Biochemist: What surface of the target does this binder cover?

Structural biologist: The target is a VOC domain-containing protein, possibly just one domain of it. The binder lies across a patch of helix side chains, loops and short stretches of strand, where hydrophobic groups sit among charges and exposed backbone. The structures and binding outcomes here are all computed, with no measured affinities behind them.

Biochemist: The target sequence is: MDIKNIDHIVLSVADVDASVKFYEEVLGMQAFCFTGADGQERKAVKFGATKINFHDLRAPVKPNAKNMTAGSADICLICAQPLEEILEELKSKGVAPIDGIVARSGANGKIRSLYLRDPDGNLLELSNYV

The starting design, a 70-residue minibinder, is: QNLVDRFYDARQRARRALREGNLRRARYYLRRMRRLLAEIEGAGTVAEFYLEILRNHIERFAAEFRAAQQ

Modelled complex:
């Protein structure tokens, strides 16, 4: 077996429209809709070669995580722009980091990071490789 | 720890207390969420759409808390 990449992740959320708005307007991801295997419209955001699907906690989509919980995710996103520039952008959007800029270890070496909370309290780490 | 992070911490504790049936602790953290939101609003550094997300969290939890008391 040769696993190449994470294709997508799923976040269980309290309010899908609020999540899409945050990821699109704050993080600059591309919102879109698609039809799930059950024929129902699903909302997602796309970035790079990956997407995040949003599942409404009150309307579970099968198959699903056994313990669907809002706010349980901790995700590190590598950013193209310098974190100092991103910090200015977040400030202008009225979204304050909860921590950073700080030194951390990434999968391929040292990174610098700042941290946000999304609408469900998931931890978002925004990083540059050093 | 910044105010938004404290808000989400209070929310996590409120929801846990309610799951455990600890209504006294659930009420404490509901009140704490309300105080933290007031401080966040007063600081004036958080965008209105984000404040609405936080308000909705309080409203949803308050409804669940009221239902648990009945």
């Amino acid at each position: 077996m040769d696993i190449k990449n994470i294709d997508h992740i799923v976040l269980s959320v309290a309010d899908v429209d609020a999540s899409v708005k945050f990821y699109e307007e704050v993080l600059g991801m591309q919102a879109f809709c698609f039809t799930g295997a059950d024929g129902q419209e699903r909302k997602a955001v796309k970035f790079g070669a990956t997407k995040i699907n949003f599942h409404d906690l009150r309307a579970p989509v099968k198959p699903n995580a056994k313990n669907m919980t809002a706010g349980s995710a901790d995700i590190c996103l590598i950013c193209a722009q310098p974190l100092e520039e991103i910090l200015e952008e977040l400030k202008s959007k009225g979204v304050a980091p909860i921590d950073g800029i700080v030194a951390r270890s990434g999968a391929n070496g040292k990174i610098r990071s700042l941290y946000l909370r999304d609408p469900d309290g998931n931890l978002l780490e925004l990083s540059n490789y050093v | 720890q910044n105010l938004v992070d404290r808000f989400y911490d209070a929310r996590q504790r409120a929801r846990r207390a309610l799951r455990e049936g600890n209504l006294r602790r659930a009420r404490y953290y509901l009140r704490r969420m309300r105080r933290l939101l007031a401080e966040i609003e007063g600081a004036g550094t958080v965008a209105e759409f984000y404040l609405e997300i936080l308000r909705n969290h309080i409203e949803r939890f308050a409804a669940e808390f009221r239902a648990a008391q009945q």

How do they meet?

Structural biologist: The binder's first helix brings Asp5 and Tyr8 to the target's Ile98 and the stretch from Arg117 to Gly121. Its third helix contributes Phe49, Tyr50, Ile53 and His57, and its loop residues Asn2 and Ala47 touch the target's Ile98 and Gly94, respectively. Each round's substitutions are made in the binder and judged against the best design so far, the reference.

Biochemist: Round one puts leucine in place of Val46 and phenylalanine in place of Ile53. Better, worse or a tie?

Structural biologist: Predicted to be far worse. In the reference, Val46 only grazes the target's Gly94, while Ile53 rests against its Pro119. The variant has no reliable bound arrangement. Both side chains grow, so crowding is plausible, but either could be responsible.

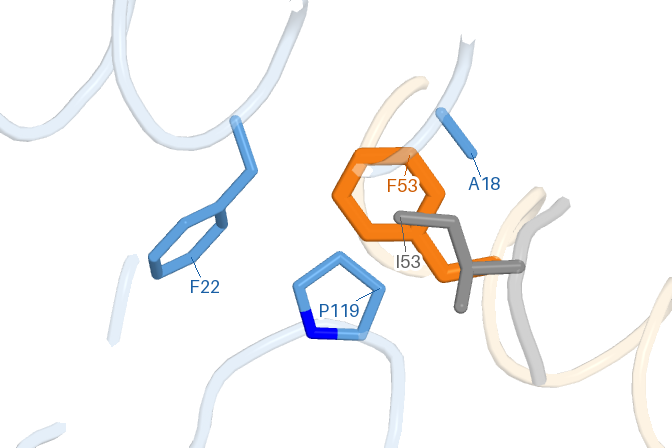
Phenylalanine in place of Ile53 near the target's Ala18, Phe22 and Pro119, with the old side chain gray, the new one orange and target residues blue. Each close-up shows one of several predicted models, with close polar atoms joined by dashes; the discussion ignores those that don't recur across predictions.

Biochemist: With proline in place of Val46, is binding preserved?

Structural biologist: No, it is predicted to fall sharply, and no convincing complex forms. Losing a faint touch on the target's Gly94 hardly explains that. Proline restricts the backbone, so it may distort the loop that holds the binder's Ala47 in a backbone hydrogen bond with Gly94.

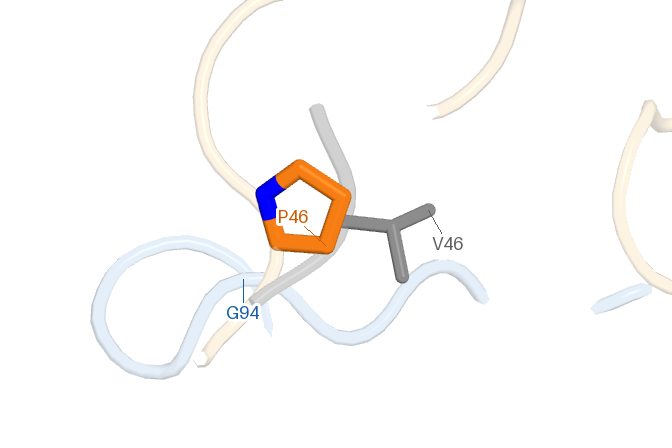
Proline in place of Val46, beside the target's Gly94.

Biochemist: Do glycine in place of Phe49 and histidine in place of Tyr50 favour or disfavour the complex?

Structural biologist: It is strongly disfavoured in the prediction. Phe49 normally lies against the target's Lys21 and Val26, while Tyr50 covers Val95 and hydrogen-bonds to the Arg117 backbone. The variant finds no settled position. Glycine removes one ring and tends to loosen helices, and histidine is shorter and more polar than tyrosine, so both could contribute.

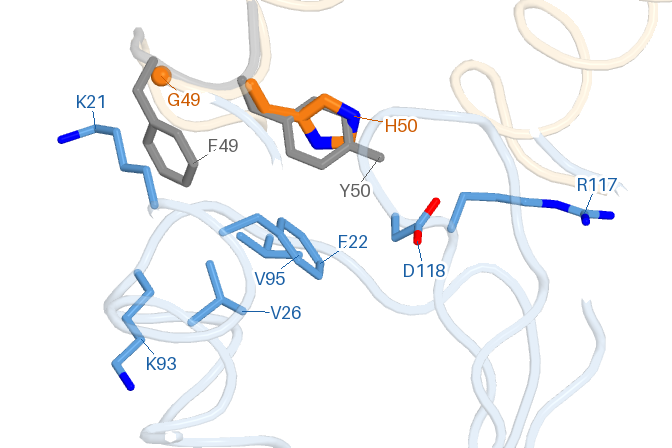
Histidine in place of Tyr50 and glycine in place of Phe49, overlaid on the earlier pose near the target's Lys21, Val26, Val95 and Arg117.

Biochemist: Glutamate in place of Asp5, with asparagine in place of Tyr8: up, down or flat?

Structural biologist: Computed binding goes far down. Asp5 touches the target's Ile98 and forms a salt bridge with Arg117. Tyr8 spreads over Arg117, Pro119, Asp120 and Gly121, hydrogen-bonding to the backbone of Asp118 and Pro119. Glutamate keeps the charge but changes its reach, and asparagine is too small to cover that area. With no dependable pose, I cannot separate their effects.

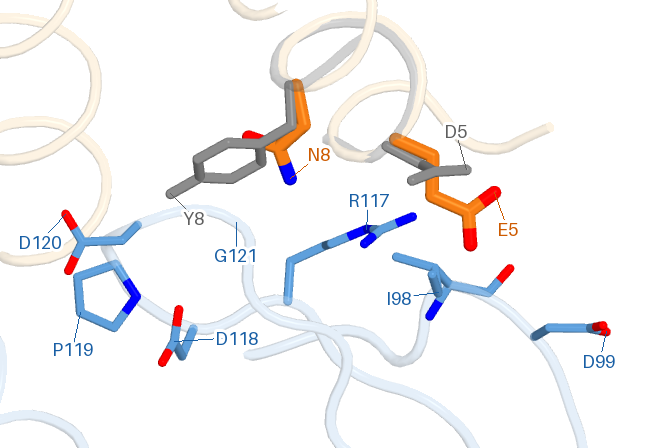
Asparagine in place of Tyr8 and glutamate in place of Asp5, overlaid on the earlier pose near the target's Ile98 and Arg117 through Gly121.

Biochemist: How well does it bind with threonine in place of Val46?

Structural biologist: Better than before, by prediction, so this becomes the reference. Threonine brushes the target's Gly94 just as valine does, and the binder's Asn2 actually loses a hydrogen bond to the target's Pro97 backbone. The contacts don't explain the gain. Perhaps a polar group of valine's size and shape suits this loop position.

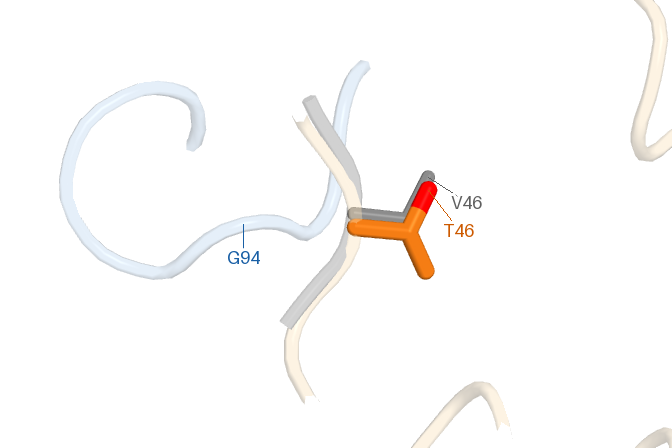
Threonine in place of Val46, beside the target's Gly94.

Biochemist: How would you rate tyrosine in place of Asn2 plus arginine in place of Tyr8?

Structural biologist: Much worse in the model. Asn2's contact with the target's Ile98 and Tyr8's broad footprint give way to an uncertain placement. A flexible, positive side chain beside the target's Arg117 may be a poor substitute for a ring, though the added bulk at position 2 could also matter.

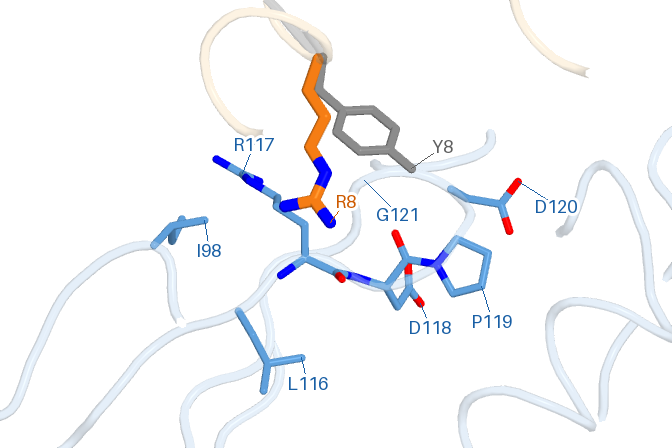
Arginine in place of Tyr8, overlaid on the earlier pose near the target's Ile98 and Leu116 through Gly121.

Biochemist: Does binding hold up with tryptophan in place of Phe49?

Structural biologist: No, it is expected to be reduced. In the current reference, Phe49 meets the target's Lys21, Phe22, Val26 and Val95. Tryptophan keeps the first three but loses Val95, and the design ranks lower even though Asn2 regains its hydrogen bond to the target's Pro97. I infer that the larger ring fits this mostly hydrophobic patch less well.

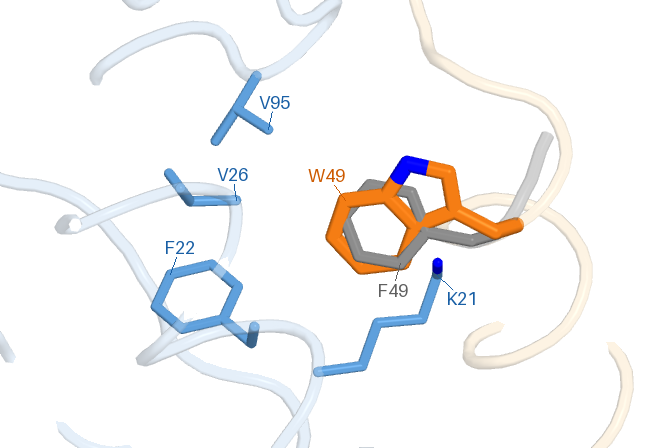
Tryptophan in place of Phe49, with the target's Lys21, Phe22, Val26 and Val95.

Biochemist: What happens to complex formation with histidine in place of Thr45 and leucine in place of Ile53?

Structural biologist: The prediction heavily disfavours it. Histidine, like Thr45, just skims the target's Gly94. Ile53 reaches both Ala18 and Pro119 on the target, whereas leucine keeps only Pro119, and the binder's Phe49 loses the target's Phe22. Leucine's different branching may unsettle the packing, but the histidine cannot be ruled out.

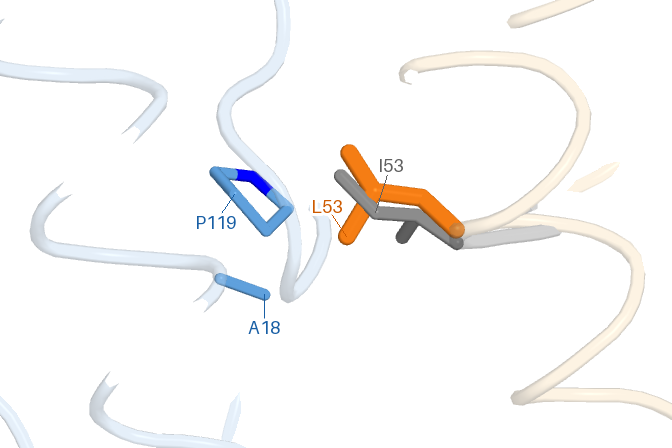
Leucine in place of Ile53, with the target's Ala18 and Pro119.

Biochemist: Which way does binding move with arginine in place of Tyr50?

Structural biologist: Steeply down, in the calculation. Tyr50 sits against the target's Phe22 and Val95 while hydrogen-bonding to the Arg117 backbone. With arginine, the binder has no credible docking position. Arginine can donate hydrogen bonds, but it probably cannot replace the ring's fit, and it brings a charge onto hydrophobic surface.

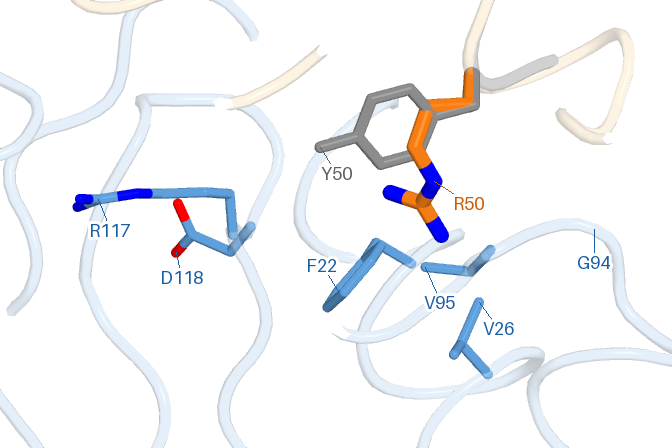
Arginine in place of Tyr50, overlaid on the earlier pose near the target's Phe22, Val95 and Arg117.

Biochemist: How does the binder fare with serine in place of Tyr8 and methionine in place of His57?

Structural biologist: It is expected to bind far less well, and its placement becomes unreliable. Both original residues hydrogen-bond to the backbone of the target's Pro119. Serine gives up most of Tyr8's surface, and methionine cannot make histidine's bond, so the pair probably weakens the hold on that loop from two sides.

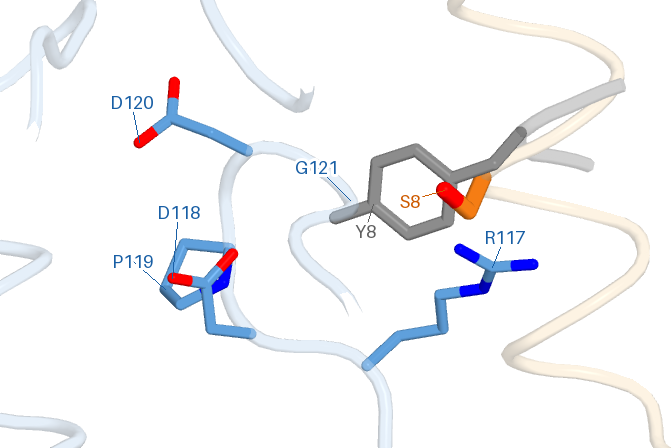
Serine in place of Tyr8, with the target's Arg117 through Gly121.

Biochemist: And your verdict on serine in place of Tyr8 with phenylalanine in place of His57?

Structural biologist: Far worse by prediction, with no well-defined complex. Phenylalanine offers a ring at 57 but no polar atom for the target's Pro119 backbone. Since both of these variants carry serine at 8, neither shows how much His57 matters alone.

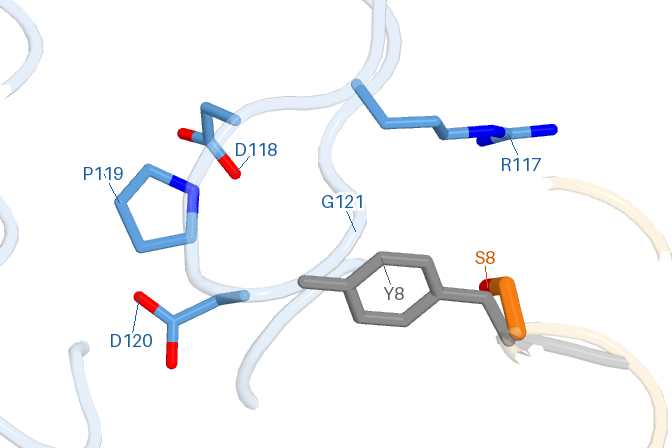
Serine in place of Tyr8, overlaid on the earlier pose near the target's Arg117 through Gly121.

Biochemist: Is binding retained with serine in place of Val4 and lysine in place of Tyr8?

Structural biologist: No, the predicted loss is large, and no pose is trustworthy. Val4 has no consistent target contact, though serine could weaken its helix. I suspect the lysine more, because it trades Tyr8's flat surface for a flexible, charged chain, but this pair cannot prove that.

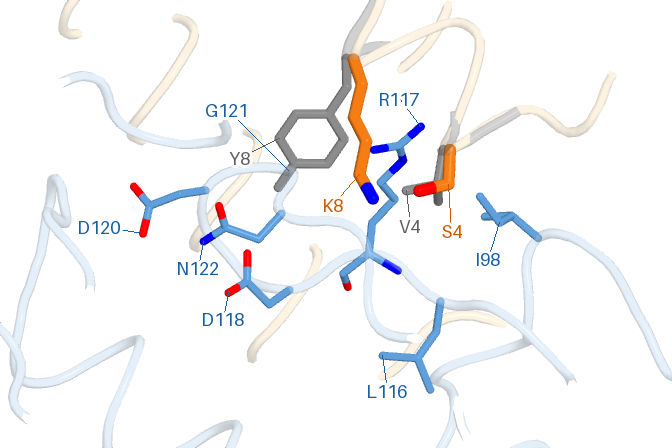
Lysine in place of Tyr8 and serine in place of Val4, overlaid on the earlier pose near the target's Ile98, Arg117, Asp120 and Gly121.

Biochemist: Is the complex helped or hindered by methionine in place of Arg11 and valine in place of Ile53?

Structural biologist: It is favoured in the model, and both substitutions enter the reference. Arg11 has no lasting target contact, whereas methionine lightly touches the target's Asp120. Valine keeps Pro119 but gives up Ala18, and the binder's Asn2 recovers its bond to the target's Pro97. The leucine variant also loses Ala18, so that contact does not decide the outcome. Valine's compact, beta-branched shape may suit the site, but the gain belongs to the pair.

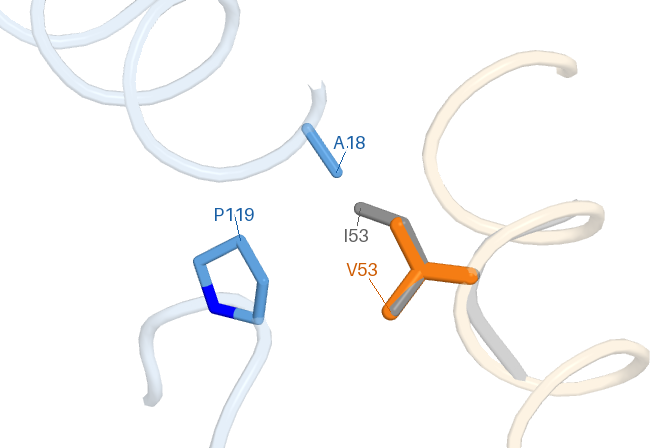
Valine in place of Ile53, with the target's Ala18 and Pro119.

Biochemist: Phenylalanine in place of Tyr8: up, down or flat?

Structural biologist: Predicted binding goes up, giving a new reference. The ring still covers the target's Arg117, Pro119, Asp120 and Gly121, while the hydrogen bonds to the Asp118 and Pro119 backbone disappear. This suggests the ring is what counts, which fits the poor showing of every variant without one here. The hydroxyl's bonds may not repay the cost of removing it from water.

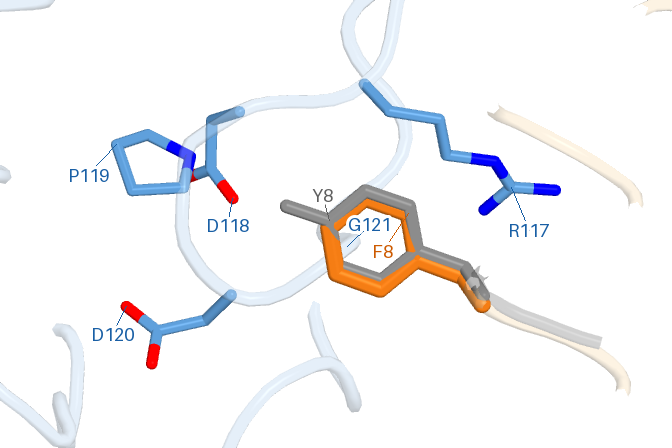
Phenylalanine in place of Tyr8, with the target's Arg117 through Gly121.

Biochemist: How well does it bind with valine in place of Asp5?

Structural biologist: Far less well than before, the model says, and it has no clear binding position. Valine might still touch the target's Ile98, but it cannot replace the salt bridge to Arg117. That charge pairing probably matters, and valine is also an indifferent helix former.

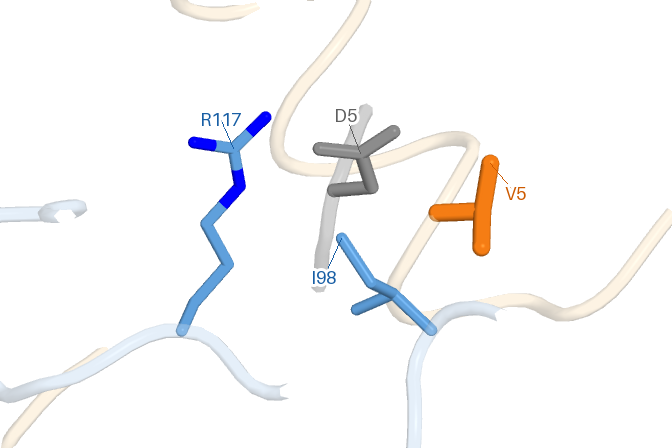
Valine in place of Asp5, with the target's Ile98 and Arg117.

Biochemist: Where does alanine in place of Gln12 rank?

Structural biologist: Roughly a tie in predicted binding, so the reference keeps glutamine. Neither side chain makes steady contact with the target, and both suit a helix, which probably explains the tolerance.

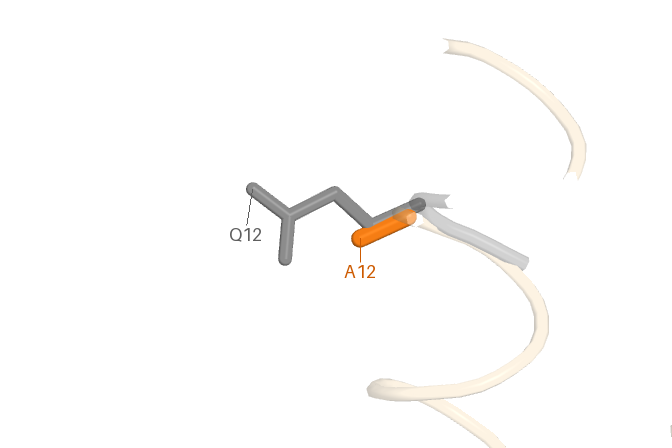
Alanine in place of Gln12, with no target residue close enough to be drawn.

Biochemist: Is binding preserved with serine in place of Asn2 and leucine in place of Arg60?

Structural biologist: No, computed binding is greatly reduced. Serine only grazes the target's Ile98, where asparagine packs against it. Leucine turns Arg60's faint touch on the target's Ala14 into packing against Ala14 and Arg58. The binder's Tyr50 gains contact with the target's Asp118 and Pro119, including a hydrogen bond to the Asp118 backbone, while Ala47 loses its packing on Gly94. The binder may be shifting unfavourably, but the contacts don't account for so large a drop.

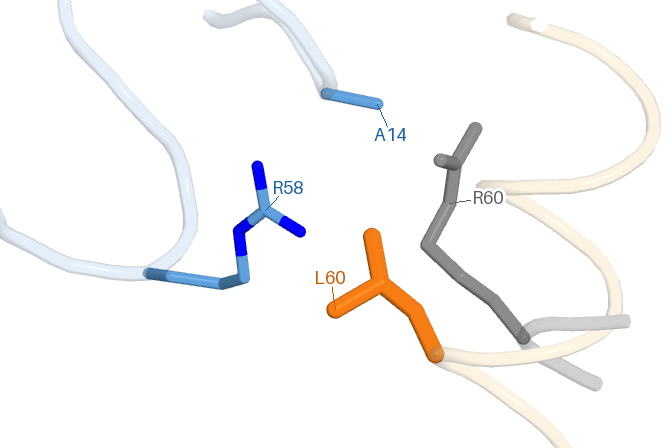
Leucine in place of Arg60, with the target's Ala14 and Arg58.

Biochemist: Which design comes out best overall?

Structural biologist: The one with threonine in place of Val46, methionine in place of Arg11, valine in place of Ile53 and phenylalanine in place of Tyr8. It is predicted to bind far better than the start, with a confidently modelled interface.

Its sequence is: QNLVDRFFDAMQRARRALREGNLRRARYYLRRMRRLLAEIEGAGTTAEFYLEVLRNHIERFAAEFRAAQQ

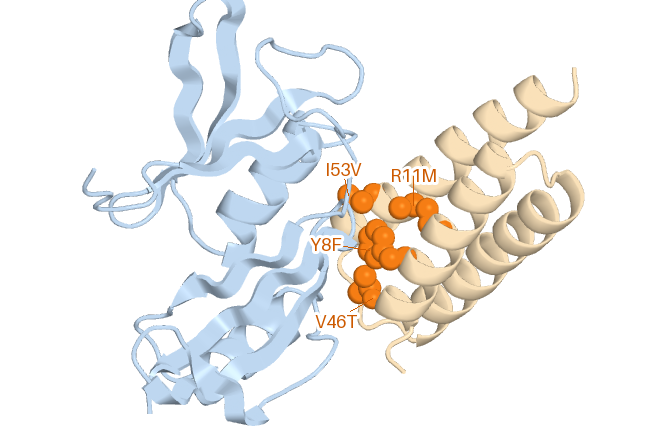
The whole final complex, with the target pale blue, the binder pale orange and the side chains that differ from the start as orange spheres.

Biochemist: So what does this target want from a binder?

Structural biologist: The predictions favour three aromatic anchors: phenylalanine at 8 over the target's Arg117 to Gly121 stretch, phenylalanine at 49 against Lys21, Phe22, Val26 and Val95, and tyrosine at 50 against Phe22 and Val95, bonded to the Arg117 backbone. They also favour aspartate at 5 opposite Arg117, and threonine at 46 beside Ala47, which bonds to the target's Gly94 backbone.

Compact valine at 53 on the target's Pro119 and methionine at 11 are supported only as a pair. Asn2 on Ile98 and His57 on the Pro119 backbone look worth keeping, though neither is changed alone.

The predictions argue against proline at 46, tryptophan at 49, arginine at 50 and valine at 5 and, from paired substitutions, against small polar or positive residues at 8 and leucine or phenylalanine at 53. Overall, they favour well-fitted rings and a matched charge over extra bulk or extra hydrogen bonds.